The target is a carrier domain-containing protein from Gammaproteobacteria.

Target sequence: MENVIRSYLNDLLEMDTETLQDDNNLIEYGLNSLALMFILEKLSARTKKKLNYADFVNNPTIKDWVNIIARAQQM

Starting antibody Fv, numbered sequentially along each chain: VH: QVKLVESGGGVVQPGRSLRLSCEASGFTFSKYYLHWVRQAPGKGLEWVAVILSDGTIKYYADSVKGRFTISRDNSKNTVFMQMDSLRAEDTAVYYCHRNGLRTPQEFQYWGQGTLVTVSS VL: DIQMTQSPSTLSASVGDRVTITCRASQSIRNDVAWYQQKAGKAPKLLIYKASKLQSGVPSRFSGSGSETDFTLTISSLQPDDVATYYCQQYSFLPPTFGQGTKVEIK

Structure prediction before any mutation:
Amino acid sequence: MENVIRSYLNDLLEMDTETLQDDNNLIEYGLNSLALMFILEKLSARTKKKLNYADFVNNPTIKDWVNIIARAQQM
Amino acid sequence: QVKLVESGGGVVQPGRSLRLSCEASGFTFSKYYLHWVRQAPGKGLEWVAVILSDGTIKYYADSVKGRFTISRDNSKNTVFMQMDSLRAEDTAVYYCHRNGLRTPQEFQYWGQGTLVTVSS
Amino acid sequence: DIQMTQSPSTLSASVGDRVTITCRASQSIRNDVAWYQQKAGKAPKLLIYKASKLQSGVPSRFSGSGSETDFTLTISSLQPDDVATYYCQQYSFLPPTFGQGTKVEIK
């Protein structure tokens, strides 16, 4: 899951996301509402789960997103 | 050439309903997000709602949440807004607007707008 | 929600004048700002995105600057065709929000 998220971010942030730590605040690296809507749509389609925009924007790290998805997939 | 055309505006009494349509052409409709943005007469712009590519993910402004429903039919290249329980403060020109995914150049694409007047 | 406070509300200037419109965000939005021009009876027209990037087909007398919370739109030499209302917009967070507008007039 982390590698999938990094792949989507690499398309959106115009950077090599392998240089990002999993606890870096993605908002500080240019994550905006356009990028977040796109990522949420892609992740929802891939996981078949309804993912909440507020959960992602309020916890804007790769590490937190992996945990949010893992919890959604257990339900 | 990208084109967005709104319709369905009119004059209605408070508490009534209207359904707006926006017909799109000149692009692969199913790959884009669509917004409604409104402007009260003599006032500024206010974002209302967005619907994502397949229509399953939607977001609303707090001022319309619970009363307005955005939807889309990708086979007809059309986005809709069902407006229920209309209030005087919903009086505005309603614009259909295409969202960009990677760059905001997509903000350049607007329809001409359709006027909704809510008056007793 | 992020408030975008635009000033002035109305601006009157002569042809050839340098015009500056400001927009302040209630919290940092980095450079996720767009500027629009709207003429009476028309849909908004995108001028600037990413705070400083000029949209294709927009005259070079328009420029944008700023980051974080303070942003400006500048018209280096006002022309009659620039009579319009101008809006800033943030797209850093949902809901996207607009400034209240600046009406630009010729003296």
């Amino acid at each position: 899951m982390e590698n999938v998220i990094r792949s989507y971010l690499n398309d959106l942030l115009e950077m090599d996301t392998e240089t990002l730590q999993d606890d870096n605040n993605l908002i500080e690296y240019g994550l905006n509402s356009l990028a977040l809507m796109f990522i949420l749509e892609k992740l929802s389609a891939r996981t078949k789960k309804k993912l909440n925009y507020a959960d992602f924007v309020n916890n804007p790290t790769i590490k937190d997103w992996v945990n949010i998805i893992a919890r959604a997939q257990q339900m | 050439q990208v084109k967005l055309v709104e319709s369905g505006g009119g004059v209605v009494q408070p508490g009534r309903s209207l359904r707006l349509s926006c017909e799109a052409s000149g692009f692969t409709f199913s790959k884009y997000y669509l917004h409604w943005v409104r402007q009260a007469p003599g006032k500024g712009l206010e974002w209302v709602a967005v619907i994502l590519s397949d229509g399953t993910i939607k977001y609303y402004a707090d001022s319309v949440k619970g009363r307005f429903t955005i939807s889309r039919d990708n086979s007809k290249n059309t986005v809709f807004m069902q407006m229920d329980s209309l209030r005087a403060e919903d009086t505005a020109v309603y614009y259909c607007h295409r969202n960009g995914l990677r760059t905001p150049q997509e903000f350049q694409y607007w329809g001409q707008g359709t006027l909704v007047t809510v008056s007793s | 929600d992020i408030q975008m406070t635009q000033s002035p509300s109305t601006l009157s200037a002569s042809v050839g004048d340098r015009v500056t419109i400001t927009c302040r965000a209630s919290q940092s939005i980095r450079n996720d700002v767009a500027w629009y021009q709207q003429k009476a009876g028309k849909a908004p027209k995108l001028l600037i995105y990413k705070a400083s990037k000029l949209q294709s087909g927009v005259p070079s007398r328009f420029s944008g600057s700023g980051s974080e919370t303070d942003f400006t739109l500048t018209i280096s030499s006002l022309q009659p065709d620039d009579v319009a209302t101008y809006y800033c917009q943030q797209y850093s967070f949902l809901p996207p929000t607009f400034g209240q507008g600046t009406k630009v007039e010729i003296k």

Every structure and binding verdict here comes from prediction, not measurement.

What happens when heavy-chain D54E/T56I, in CDR-H2, joins light-chain F93Y, in CDR-L3? The variant is predicted to bind more weakly than the starting design, which remains the incumbent. Heavy-chain D54 sits near the like charge of target E41, and E54 keeps that charge while forming a backbone hydrogen bond to E41. Neither side chain at heavy-chain 56 makes a steady contact. Light-chain F93 rests against target I27 and V57, whereas tyrosine reaches only I27. The edits come together, so none can be singled out.

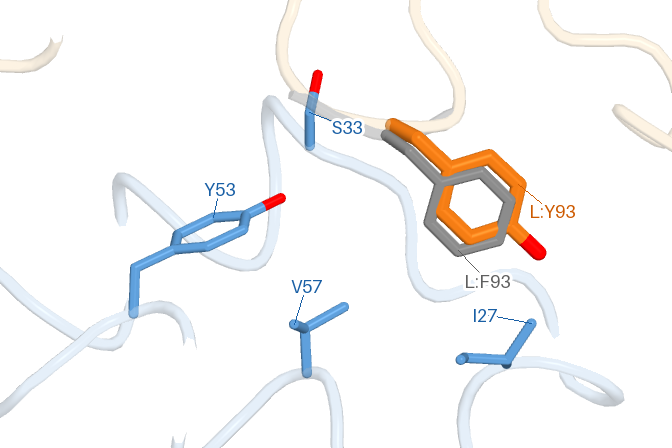
Light-chain F93Y near target I27, Y53 and V57, with the old side chain gray, the new one orange and target residues blue. Each close-up shows one of several predicted models, with close polar atoms joined by dashes; the discussion ignores those that don't recur across predictions.

How does heavy-chain Y59L, in CDR-H2, fare with light-chain Y91L/S92H, in CDR-L3? Computed binding goes down. Heavy-chain L59 still meets target M37 and Y53. Light-chain 91 and 92 keep their backbone hydrogen bonds to target S33, and H92 adds contact with target I27. However, light-chain L91 lacks the tyrosine's packing on target L34, and light-chain R30 trades its hydrogen bonds to the backbone of target I27 and L31 for one to E28. Replacing two aromatic rings with leucines may leave the hydrophobic surface less well covered.

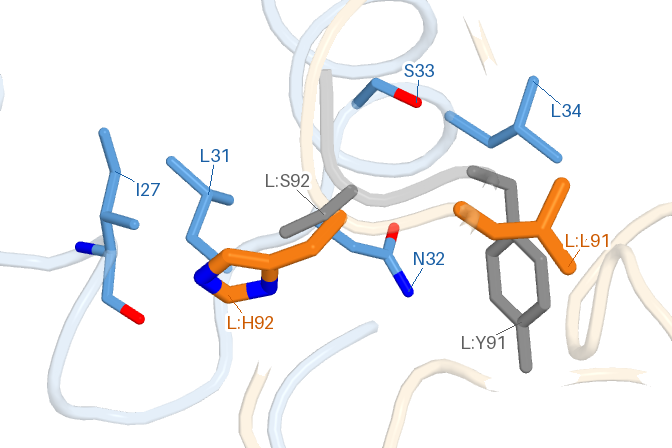
Light-chain Y91L/S92H beside target I27, N32, S33 and L34.

What does heavy-chain Y33R/V50N/L52Y do, spanning CDR-H1 and CDR-H2? It underperforms in silico, and the antibody adopts a different pose. In the incumbent, all three residues lie against M37 on a target helix, while Y33 and L52 also touch target E41, the tyrosine through a hydrogen bond. Now heavy-chain R33 forms a salt bridge with target E14 and a hydrogen bond to the backbone of target D11. Heavy-chain Y52 leans on D11, and N50 has no steady partner. The new contacts apparently cannot replace the nonpolar cluster around the methionine.

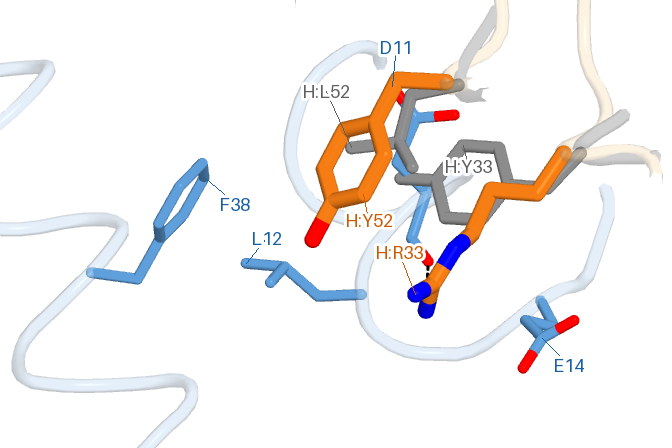
Heavy-chain Y33R/L52Y near target D11, L12, E14 and F38, with the old binder laid onto the new pose.

What is the effect of heavy-chain D54W/Y59P/L101F, across CDR-H2 and CDR-H3? The modelled interaction gets far weaker, and no reliable pose emerges. The edits remove the aspartate near target E41, the tyrosine against target M37 and Y53, and the leucine against target F38. Proline could distort the backbone, and the two large rings could crowd the interface, but there are no dependable new contacts to settle the matter.

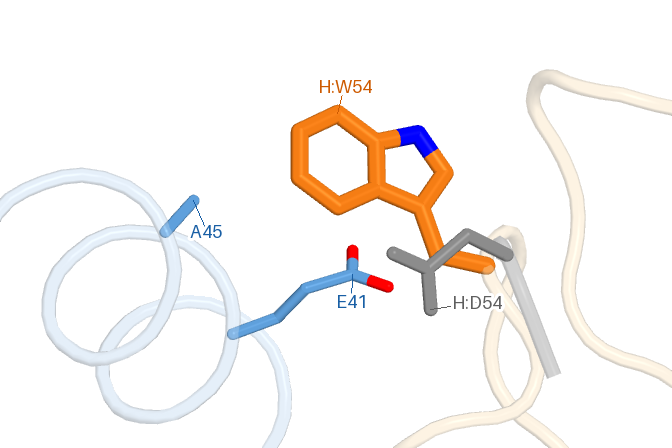
Heavy-chain D54W near target E41 and A45, with the variant laid onto the earlier design's pose.

How does CDR-H3 respond to heavy-chain G100A/R102I/F107Y? The edits are predicted to destabilize the complex. Heavy-chain G100 grazes target L34 and F107 packs against it, but neither replacement holds a steady contact. Heavy-chain I102 meets target F38, where the longer arginine reaches target L12. Leaving two target leucines less covered is a plausible cost.

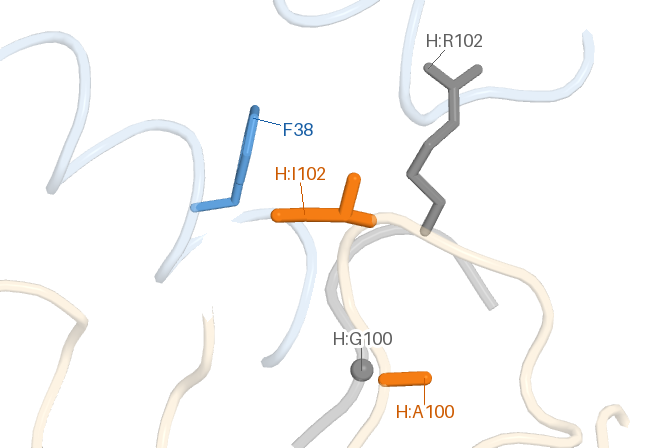
Heavy-chain G100A/R102I near target F38, with the old binder laid onto the new pose.

What follows from heavy-chain L52K alone, in CDR-H2? Computed binding falls sharply. The leucine lies across target M37 and E41, and with lysine the complex has no trustworthy pose. Although a glutamate is close by, this position probably needs nonpolar packing, and burying a charged group there would be costly.

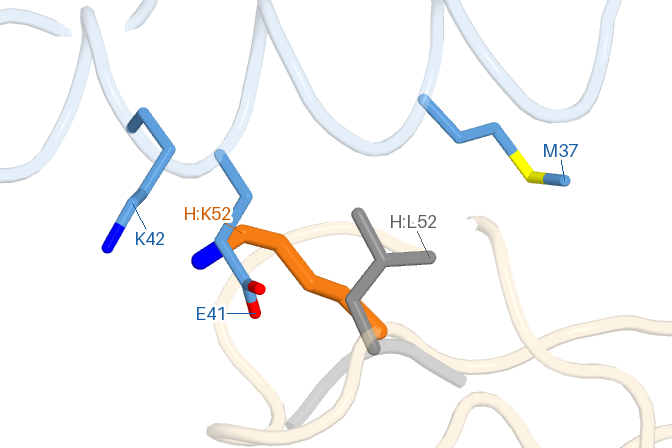
Heavy-chain L52K near target M37, E41 and K42, with the variant laid onto the earlier design's pose.

Where does heavy-chain Y59G with light-chain R30F/S92T lead? This variant is predicted to bind far more weakly. Glycine has no side chain to offer target M37 and Y53. In CDR-L1, light-chain F30 touches target I27 and E28 but cannot donate arginine's hydrogen bonds to the backbone of I27 and L31. Light-chain T92 preserves the backbone bond to target S33. The two lost anchors likely outweigh a new contact between heavy-chain I57 and target L40.

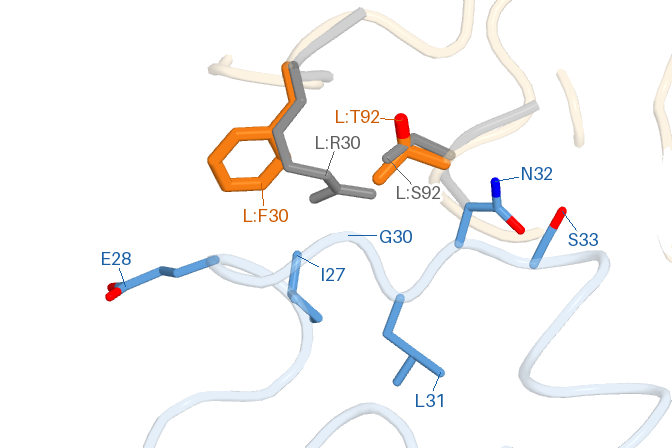
Light-chain R30F/S92T beside target I27, E28, L31 and S33.

What about heavy-chain L52R on its own? It underperforms badly in silico, again without a dependable pose. Like lysine, arginine replaces the leucine over target M37 and E41 with a long, charged side chain. The two results together suggest that a nearby opposite charge is no substitute for a close hydrophobic fit.

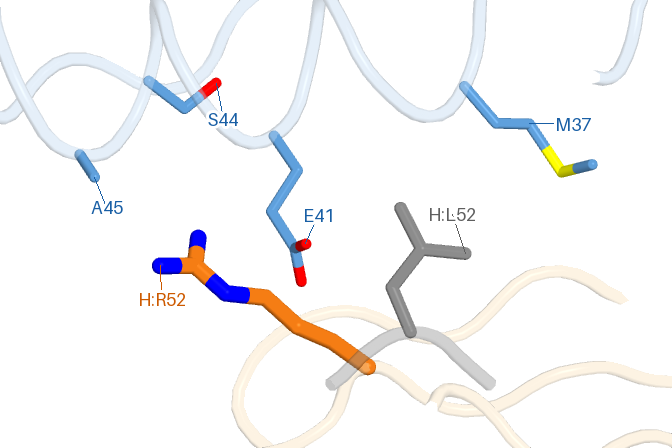
Heavy-chain L52R near target M37, E41 and S44, with the variant laid onto the earlier design's pose.

What does heavy-chain Y33W change in CDR-H1? The modelled interaction gets weaker. Tryptophan keeps the hydrogen bond to target E41 and the contact with M37, and it extends to target L34 and F38, but it gives up tyrosine's packing on E41. Touching more residues does not guarantee a better fit, and tyrosine's size and hydroxyl may simply suit this spot better.

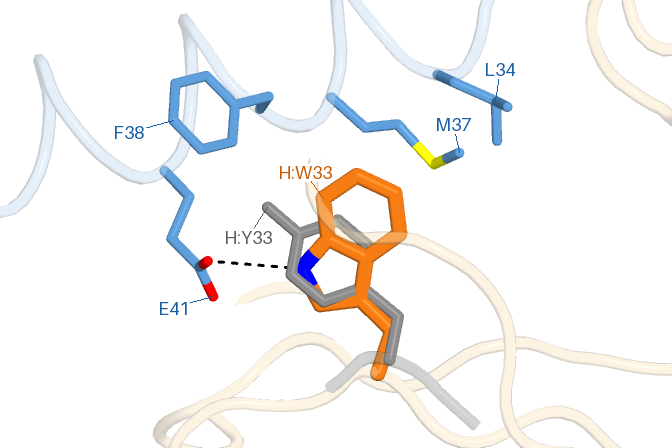
Heavy-chain Y33W among target L34, M37, F38 and E41.

How does heavy-chain I57P, in CDR-H2, compare with the incumbent? It is predicted to destabilize the complex severely. Isoleucine rests against target E41, while the proline variant cannot be placed with confidence. Proline restricts the backbone and lacks an amide hydrogen, so it may reshape a loop that supplies several contacts with that glutamate.

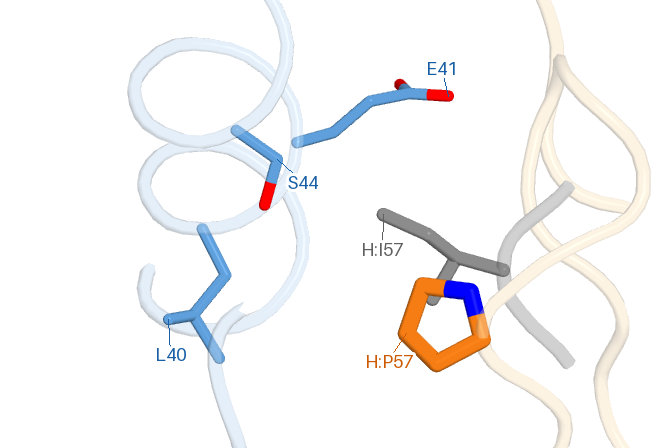
Heavy-chain I57P near target L40, E41 and S44.

What comes of heavy-chain N99V/L101P, in CDR-H3, together with light-chain S92L? The variant is predicted to bind more tightly and becomes the incumbent, so all three edits carry forward. Heavy-chain N99 skims target L34 and M37, and V99 skims only L34. Heavy-chain P101 maintains the leucine's contact with target F38, which neighbouring R102 now also reaches. Light-chain L92 keeps the backbone bond to target S33 and adds packing on I27 and N32, while light-chain R30 shifts its packing from target I27 to G30. A stiffer CDR-H3 and extra nonpolar contact could both help, though no edit can take the credit alone.

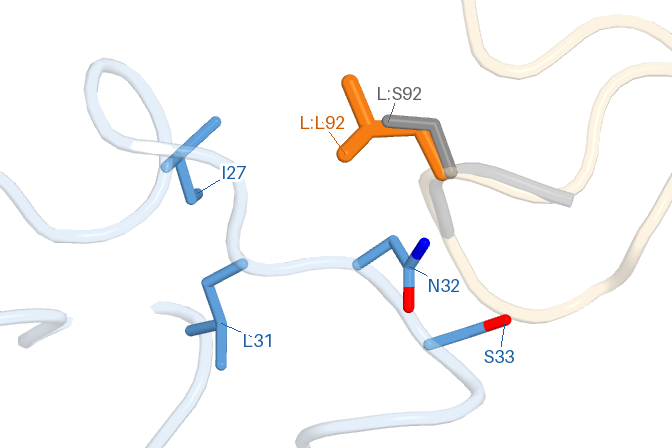
Light-chain S92L beside target I27, L31, N32 and S33.

What does light-chain F93Y do by itself on this incumbent? Computed binding is essentially unchanged, and the edit is not kept. Phenylalanine touches target I27 and V57, and here tyrosine touches only V57. The added hydroxyl finds no hydrogen-bond partner on the target, and losing the I27 contact seems to cost little.

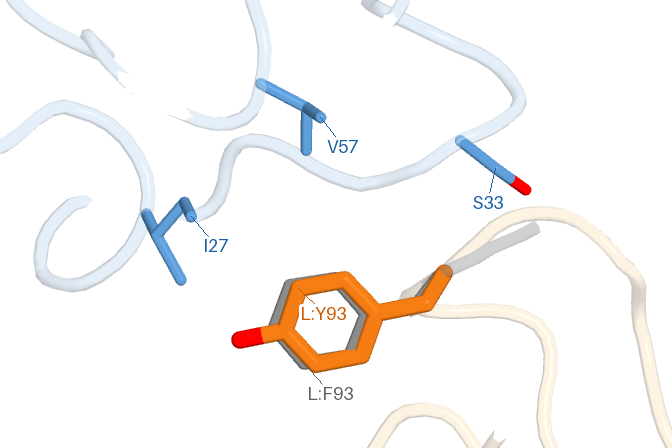
Light-chain F93Y near target I27, S33 and V57.

And what does light-chain F93N do? It outperforms the incumbent in silico and takes its place. Asparagine gives up the ring's contacts with target I27 and V57 and forms a hydrogen bond to target Y53. Next door, light-chain L94 gains a backbone hydrogen bond to the same tyrosine. Light-chain L92 loses its contact with target I27, and light-chain K50 loses a salt bridge with target E14. A small amide probably lets CDR-L3 engage Y53 in a way that neither aromatic residue does, enough to outweigh those losses.

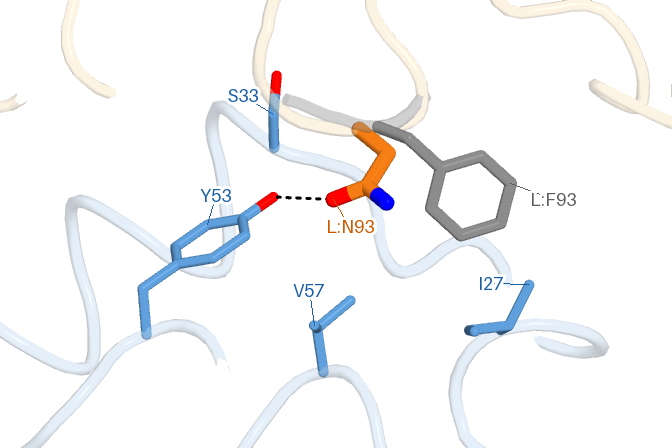
Light-chain F93N near target I27, Y53 and V57.

How does heavy-chain S53L play out in CDR-H2? Computed binding goes down. Serine bonds to target E41 through both its backbone and its hydroxyl, whereas leucine keeps the backbone bond and otherwise only packs against it. Heavy-chain Y33 also stops packing on E41. New hydrogen bonds involving backbone atoms, from heavy-chain D54 to target E41 and from Y33 to target F38, do not compensate. The carboxylate appears to prefer a small hydrogen-bond donor here.

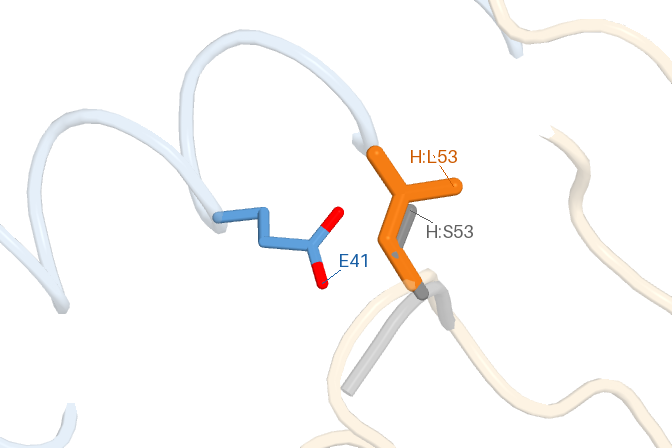
Heavy-chain S53L beside target E41.

What is the result of heavy-chain T56I alone? The modelled interaction stays about as strong, and the incumbent stands. Neither threonine nor isoleucine makes steady contact with the target, so the added hydrophobic surface has nothing to meet. This hints that T56I contributes little to the first variant's decline, although the background differs.

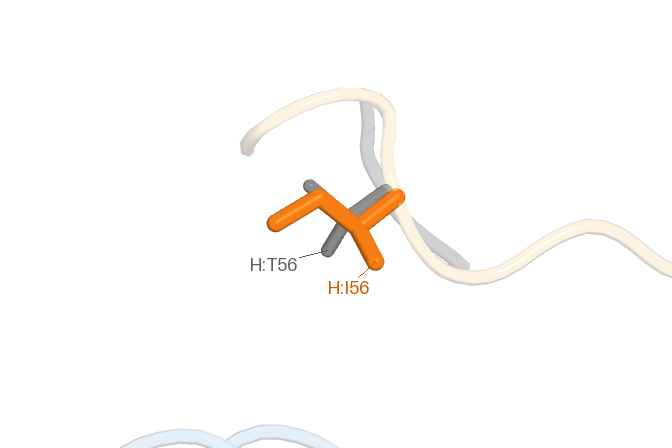
Heavy-chain T56I, with no target residue close enough to be drawn.

The best design overall carries heavy-chain N99V/L101P and light-chain S92L/F93N. It is predicted to bind more tightly than the starting design, with a confidently modelled interface.

Its sequence is: VH: QVKLVESGGGVVQPGRSLRLSCEASGFTFSKYYLHWVRQAPGKGLEWVAVILSDGTIKYYADSVKGRFTISRDNSKNTVFMQMDSLRAEDTAVYYCHRVGPRTPQEFQYWGQGTLVTVSS VL: DIQMTQSPSTLSASVGDRVTITCRASQSIRNDVAWYQQKAGKAPKLLIYKASKLQSGVPSRFSGSGSETDFTLTISSLQPDDVATYYCQQYLNLPPTFGQGTKVEIK

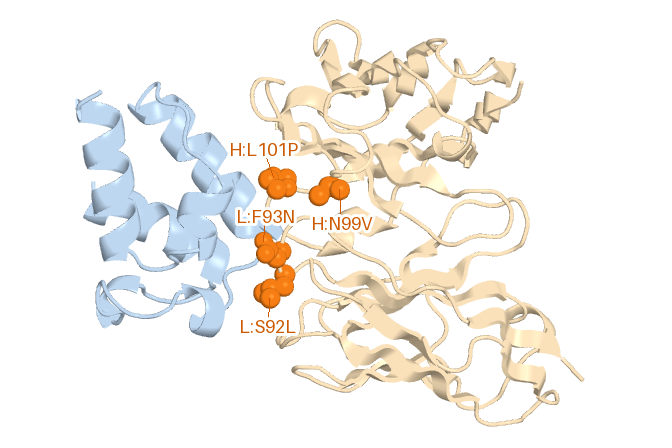
The whole final complex, with the target pale blue, the binder pale orange and the side chains that differ from the start as orange spheres.

The predictions favor a binder that covers the target's helical L34, M37 and F38 with nonpolar side chains. Heavy-chain Y33, V50, L52 and Y59 surround M37, heavy-chain P104 and F107 join light-chain Y91 on L34, and heavy-chain P101 and R102 meet F38. Target E41 is best served by neutral hydrogen-bond donors, heavy-chain Y33 and S53, with L52 and I57 packed alongside.

On the light chain, the favored design has R30 bonding to the target backbone at I27, G30 and L31, D32 bonding to target N32, and the backbone of positions 91 and 92 holding target S33. Light-chain 93 does best with a small amide that can bond to target Y53.

The predictions disfavor positive charge at heavy-chain 52, tryptophan at 33, leucine at 53 and proline at 57, although proline at 101 belongs to the best design. Combinations that remove heavy-chain Y59 or light-chain R30 also fare poorly, and added hydrophobicity at heavy-chain 56 brings no computed gain.